The binder covered a helical patch on a bacterial HEPN domain-containing protein, where alanines, glycines, a leucine and a valine lay among polar side chains such as threonine, glutamine and histidine. It was a nanobody, numbered here sequentially along its chain rather than by an antibody scheme.

Target sequence: MIPLVELDKIARARLEDAETLFAAGRFDGATYVCGYAVEVALKARICRTLNWPEFPSTGVEFQAYRSFQTHELDVLLRLSGQEPRVKENHFTLWNAVANWKAESRYNVIGTAQPGNSGAMIQATEALLAVL

Starting binder: EVQLVESGGGLVQPGGSLRLSCTASGMIDNIFYMGWYRQAPGNQRELAATIFNNGSTLYADSVKGRFTISRDKNTVYLQMNSLKPEDTAVYYCHLGLFSRGRPLEEYWGQGTQVTVSS

The predicted pose of the binder on its target:
Amino acid sequence: MIPLVELDKIARARLEDAETLFAAGRFDGATYVCGYAVEVALKARICRTLNWPEFPSTGVEFQAYRSFQTHELDVLLRLSGQEPRVKENHFTLWNAVANWKAESRYNVIGTAQPGNSGAMIQATEALLAVL
Amino acid sequence: EVQLVESGGGLVQPGGSLRLSCTASGMIDNIFYMGWYRQAPGNQRELAATIFNNGSTLYADSVKGRFTISRDKNTVYLQMNSLKPEDTAVYYCHLGLFSRGRPLEEYWGQGTQVTVSS
């Protein structure tokens, strides 16, 4: 189980990791890590919506919460209760992150373009402020 | 008070070009992104293109390679080339204001009609 306050710290740390990788020209890695900043921020929102002090983190802890065991950002957004608000009021931000998949770790090197990576990182900073 | 003034819409034949512009004014020293959404009759509003304050751009797949977004200070442009009938829509300027310690604020233009018809 991961406490809510730690989820907030982790989300910020992954965003800072992505910014560091981006500044070094490591766009594939920056994009990959940035998606986890969004995922963890969504998990923190889920905890707030459900009044949970902590989120499952191991296979055993997920046994009663199988629907929450996912990297799919659209599923996590729906579970967070924020999907209508984000898609209506912040769709530009969401569109910048929505296609991220955990499988991007297997992408051919050079797949992440600097412009798309930069847009995703900027959108993620703003999303962390509104989720 | 924030204001968005759009121009450049009109009627054009398939394969033609248009250039949209939108100028933002008011308390806007924290522009985070500017862009264009479009809405055809009976459809939901969809992103066409966005440019962020760091110069990064996003395009809808349907316009990629044909549309180019650019920004000069408080004015955003959308150069629309190789226009198709399915590009017919009202195009709305979209502005996002953001900086650390301030809430995200979004503003919409009144829309400009683009019609692509033979």

At the outset, the binder's CDR2 lay against target residues from Gly115 to Ala123, while side chains from all three CDRs and the framework gathered around target Thr92. All structures and binding effects here were computed, so they are plausible estimates and not measurements. Each round was compared with the parent, the best design up to that point.

## Round 1: F52W, N54F

Together, F52W and N54F in CDR2 were predicted to diminish binding sharply. In the parent, Phe52 packed against target Ala119, Gln122 and Ala123, and Asn54 touched Gln122 and hydrogen-bonded to it through its own backbone. The variant could not be placed reliably, and neither edit could be singled out.

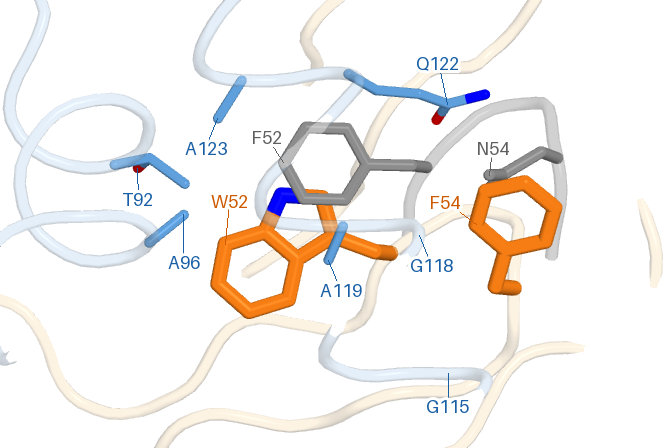
F52W and N54F near target Ala119, Gln122 and Ala123, with old side chains gray, new ones orange and target residues blue. In every panel, a dashed line is a polar contact in that particular model; only those that persist from model to model count as bonds in the text.

## Round 2: S56D

With S56D in CDR2, predicted affinity was far lower. The serine had nestled against target Gly115, Gly118 and Ala119, hydrogen-bonding to the backbone of Gly115 and Ala119. No dependable pose emerged, perhaps because a carboxylate fitted poorly so close to backbone carbonyls.

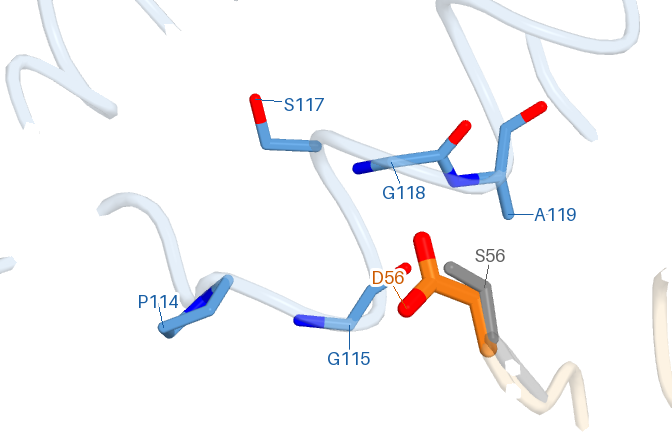
S56D laid onto the parent's pose, beside target Gly115, Gly118 and Ala119.

## Round 3: Y33K, S56H

The design combining Y33K in CDR1 with S56H was expected to be a weaker binder. Its placement was uncertain. Lysine replaced a ring that had rested on target Thr92 and Leu93, and histidine added bulk beside target Gly115, so either could have been responsible.

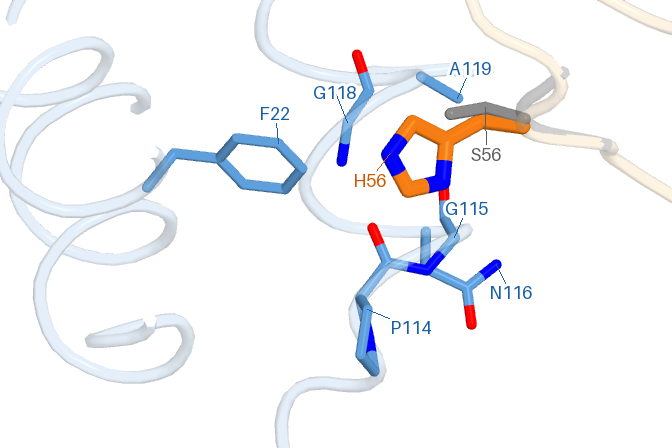
S56H laid onto the parent's pose, near target Gly115, Asn116 and Ala119.

## Round 4: F52S, N54A

F52S with N54A gave much lower predicted affinity. Both edits shrank side chains that had lain against target Gln122, and the ring covering target Ala119 and Ala123 was gone. Lost packing was a plausible cause, though there was no trustworthy pose to inspect.

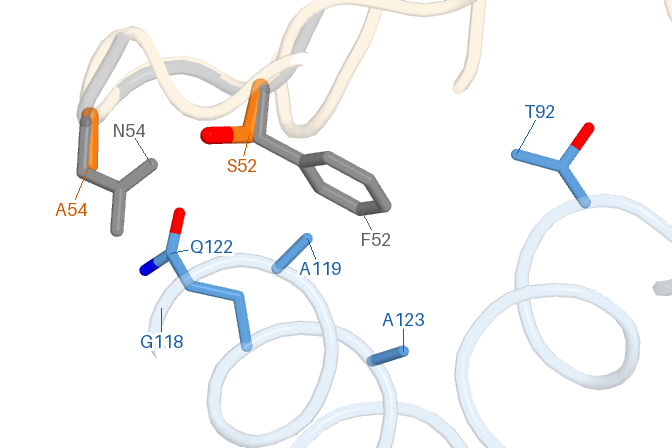
F52S and N54A laid onto the parent's pose, facing target Ala119, Gln122 and Ala123.

## Round 5: F32T, L58M

F32T in CDR1 and L58M in CDR2 were together predicted to boost binding, and both were carried forward. Binder Phe32 had packed against target Gln122 and Ala126, whereas threonine only grazed Gln122. Binder Met58 kept the leucine's contact with target Ala96 but not with Ala119, and framework Leu47 gained one with target Phe91. These contacts did not clearly explain the improvement.

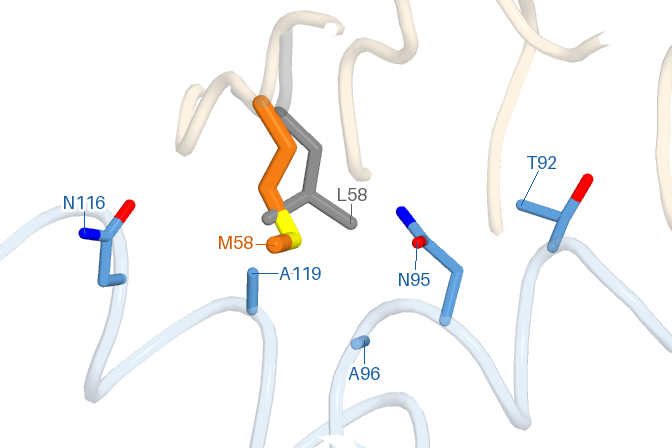
L58M near target Asn95, Ala96 and Ala119.

## Round 6: N53Y, H94T

After N53Y in CDR2 and H94T in CDR3, the design was expected to be a far weaker binder. The parent's Asn53 only brushed target Gln122, as its His94 did Thr92. Such light contacts left the size of the loss unexplained, and the variant had no reliable pose.

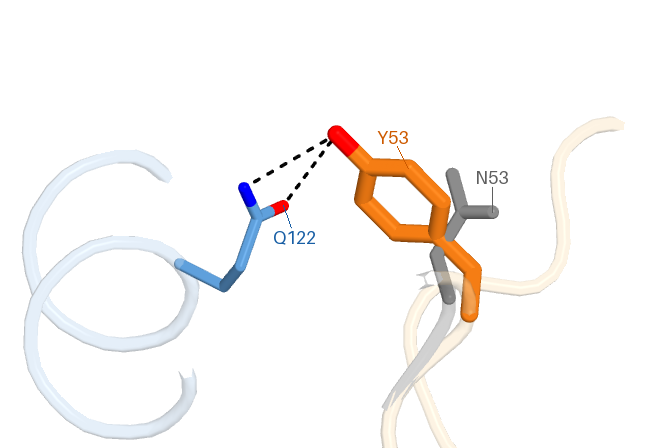
N53Y beside target Gln122.

## Round 7: F52W, L104Y

With F52W in CDR2 and L104Y in CDR3, predicted affinity was higher, and the pair entered the parent. Binder Phe52 had by then been resting on target Ala96 and Ala119; tryptophan covered these plus Thr92, Gln122 and Ala123. Binder Leu104 had met target His90 and Val130, while tyrosine lay on Leu93, Ala126 and Val130.

Broad rings probably suited this alanine-rich surface, although neither edit was isolated. F52W had also appeared in round 1, suggesting that the loss there came from N54F or from the different background.

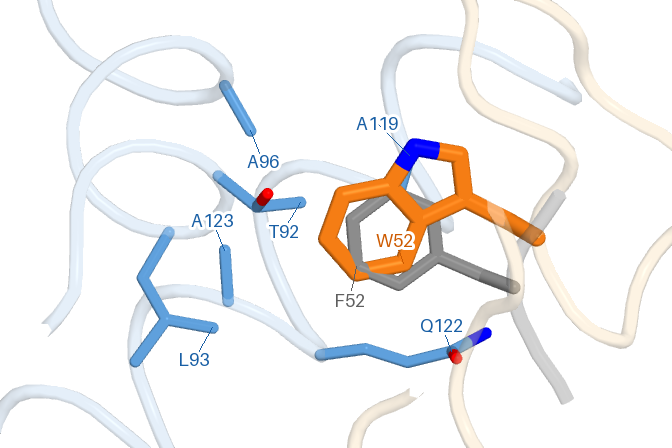
F52W among target Thr92, Ala96, Ala119, Gln122 and Ala123.

## Round 8: Y33Q

Y33Q in CDR1 was predicted to diminish binding greatly. Tyrosine had packed against target Thr92, but glutamine merely skimmed Thr92 and Leu93. In the framework, Tyr37 traded its hydrogen bonds to Thr92 for packing on that residue and target Phe91, and Leu47 lost Phe91. The ring at binder position 33 may therefore have helped seat the framework.

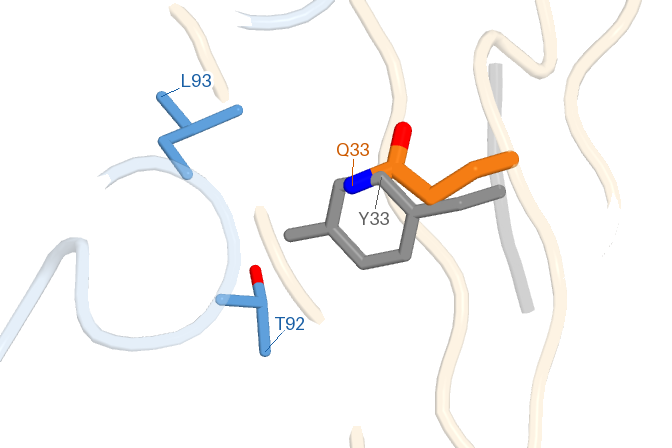
Y33Q next to target Thr92 and Leu93.

## Round 9: W52L, N54W

Pairing W52L with N54W made predicted affinity far lower. No convincing complex was found. Leucine was probably too small to match tryptophan's reach from target Thr92 to Ala123, and the other edit removed an asparagine that had hydrogen-bonded to the backbone of target Gly115.

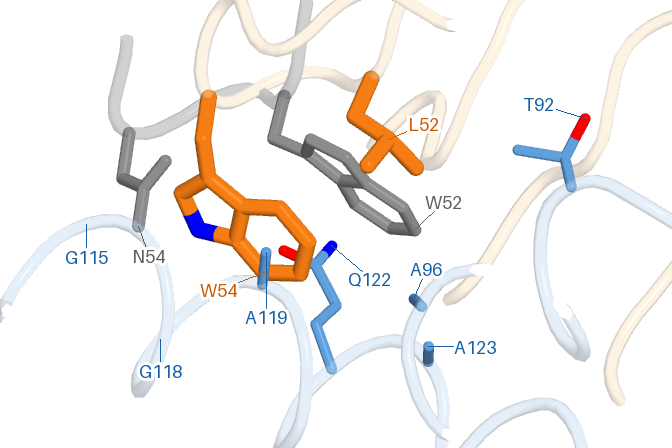
W52L and N54W near target Ala96, Gly115, Ala119 and Gln122.

## Round 10: T50K, Y104H

T50K in CDR2 and Y104H in CDR3 were expected to make a much weaker binder. The pose was unresolved. A long, charged lysine may have crowded target Thr92, which binder Thr50 had touched, while histidine offered target Leu93, Ala126 and Val130 a smaller, more polar ring.

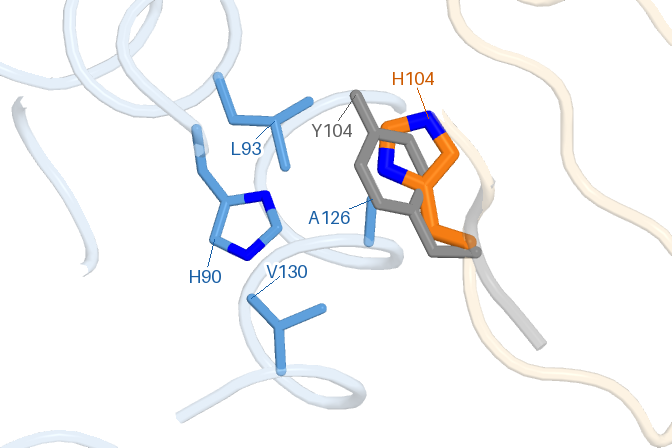
Y104H laid onto the parent's pose, by target Leu93, Ala126 and Val130.

## Round 11: W52L, H94N

For W52L combined with H94N, predicted affinity was far lower. Binder His94 had made only glancing contact with target Thr92, whereas Trp52 had packed widely across both helices. This variant also lacked a settled pose, which cast suspicion on Leu52, though it was never tried alone.

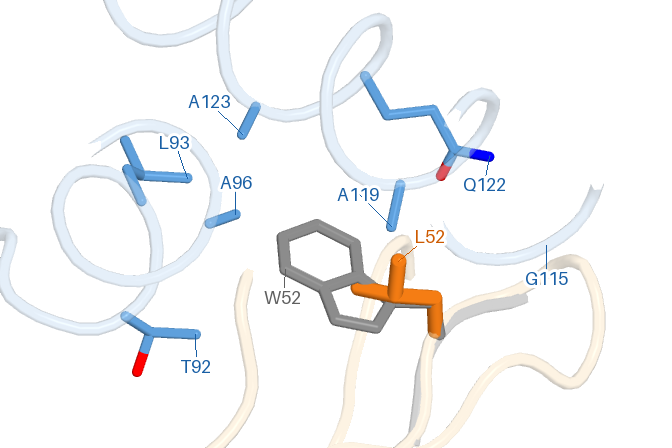
W52L laid onto the parent's pose, among target Thr92, Ala96, Ala119 and Ala123.

## Round 12: T50S, H94F

T50S and H94F were jointly predicted to diminish binding steeply. Serine lost the threonine's contact with target Thr92, while phenylalanine pressed on that residue more firmly than histidine had. Binder Tyr33 gained a hydrogen bond to Thr92, but Tyr37 exchanged its own for packing and Leu47 left target Phe91. As in round 8, new packing apparently could not replace the framework's hydrogen bonds.

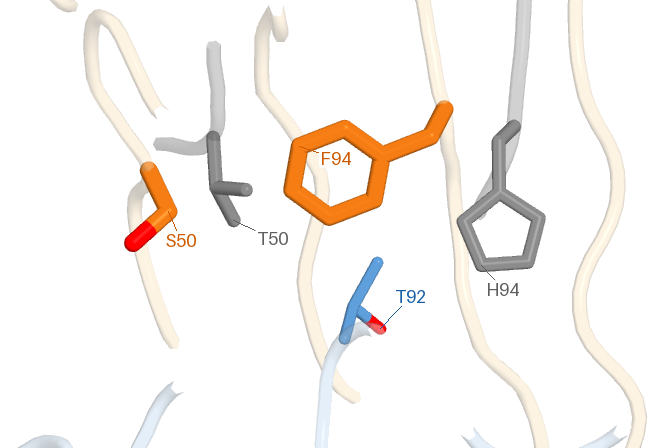
H94F and T50S around target Thr92.

## Round 13: E106K

The E106K variant, edited in CDR3, was expected to be a far weaker binder. Glutamate had lain against target His90 and hydrogen-bonded to it. Lysine reversed the charge and could not accept a hydrogen bond, which may be why no credible pose appeared.

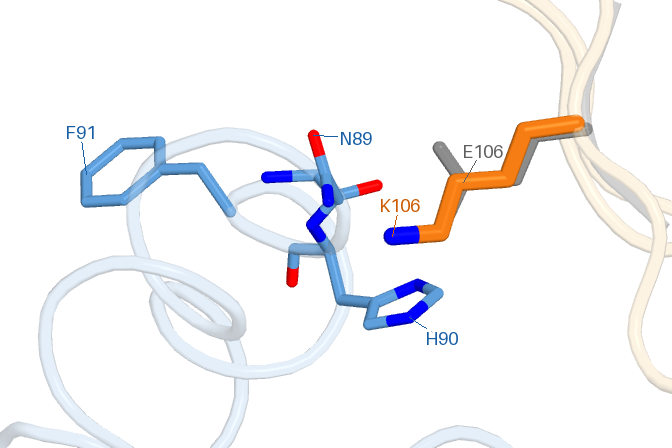
E106K laid onto the parent's pose, near target Asn89, His90 and Phe91.

## Round 14: S56G

S56G in CDR2 was predicted to boost binding and was kept. The serine had hydrogen-bonded to target Asn116 and the Gly115 backbone, whereas glycine scarcely reached Gly115. Binder Trp52 now also met target Leu93, Asn54 swapped its bond to Gly115 for packing on Gly118, and Asn53 bonded to Gln122 through its backbone instead of its side chain. Removing the side chain seemed to let the loop settle more snugly.

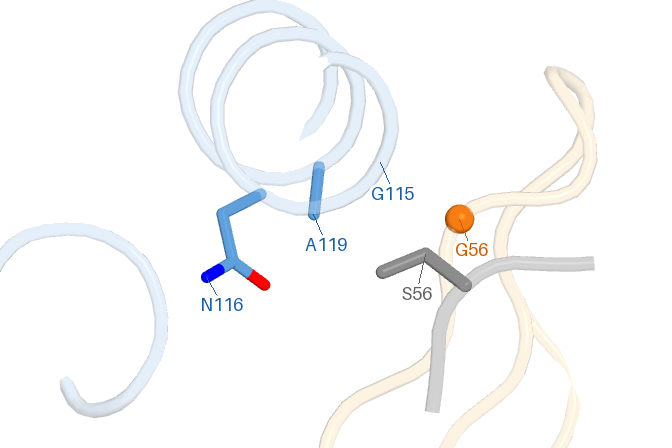
S56G beside target Gly115, Asn116 and Ala119.

## Round 15: Y33I, G56A

Y33I with G56A left predicted affinity much lower. Isoleucine hardly touched target Thr92 and Leu93, both of which tyrosine had covered. Alanine made fuller contact with target Gly115 than glycine had, but binder Trp52 lost Thr92 and Leu93, and Leu47 lost Phe91. The missing ring and a displaced CDR2 could each have contributed.

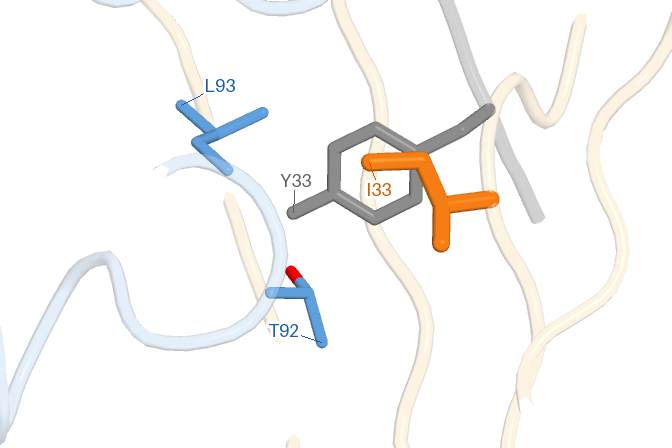
Y33I facing target Thr92 and Leu93.

## Round 16: T32L, Y33F

With T32L and Y33F in CDR1, predicted affinity was essentially unchanged, and the parent was retained. Leucine met target Gln122 as threonine had, and phenylalanine held Thr92 but not Leu93. Binder Arg100 came near the like-charged target Arg12, and Glu106 stopped packing against His90. At binder position 33, the ring appeared to matter more than the hydroxyl.

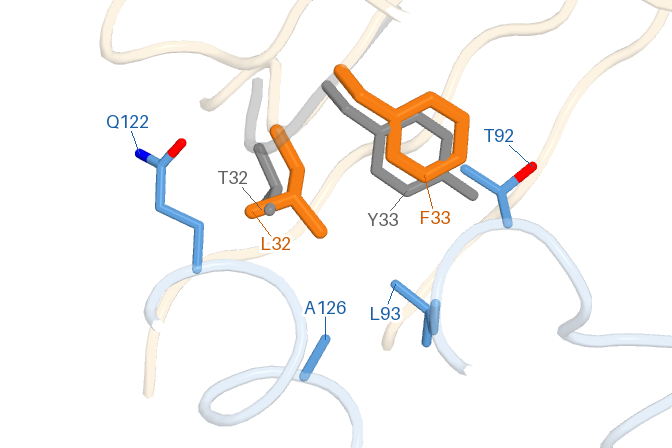
Y33F and T32L near target Thr92, Leu93, Gln122 and Ala126.

## The final design

The best design came from round 14 and carried F32T, F52W, S56G, L58M and L104Y. It was expected to be a far stronger binder than the start, with a confidently modelled interface.

Final binder: EVQLVESGGGLVQPGGSLRLSCTASGMIDNITYMGWYRQAPGNQRELAATIWNNGGTMYADSVKGRFTISRDKNTVYLQMNSLKPEDTAVYYCHLGLFSRGRPYEEYWGQGTQVTVSS

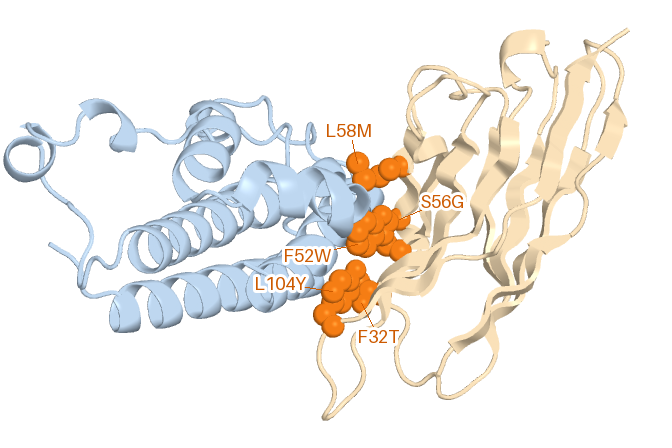
The final complex, with the target pale blue, the binder pale orange and side chains that differ from the start as orange spheres.

## What this target wanted

The predictions favored aromatic rings over the target's small and aliphatic side chains: binder Trp52 across Ala96, Ala119 and Ala123, Tyr104 on Leu93, Ala126 and Val130, and tyrosine or phenylalanine at position 33 against Thr92. They also favored glycine at binder position 56, beside target Gly115, while position 32 needed no ring.

Polar contacts completed the preferred interface. Binder Tyr37 and His94 hydrogen-bonded to target Thr92, Glu106 to His90, and the backbone of Asn53 and Asn54 to Gln122.

The clearest things to avoid in the binder were aspartate at 56, glutamine at 33 and lysine at 106. Predicted affinity also fell whenever position 52 was made non-aromatic or Thr50, Asn53, Asn54 or His94 was replaced, although those edits were only tried in pairs.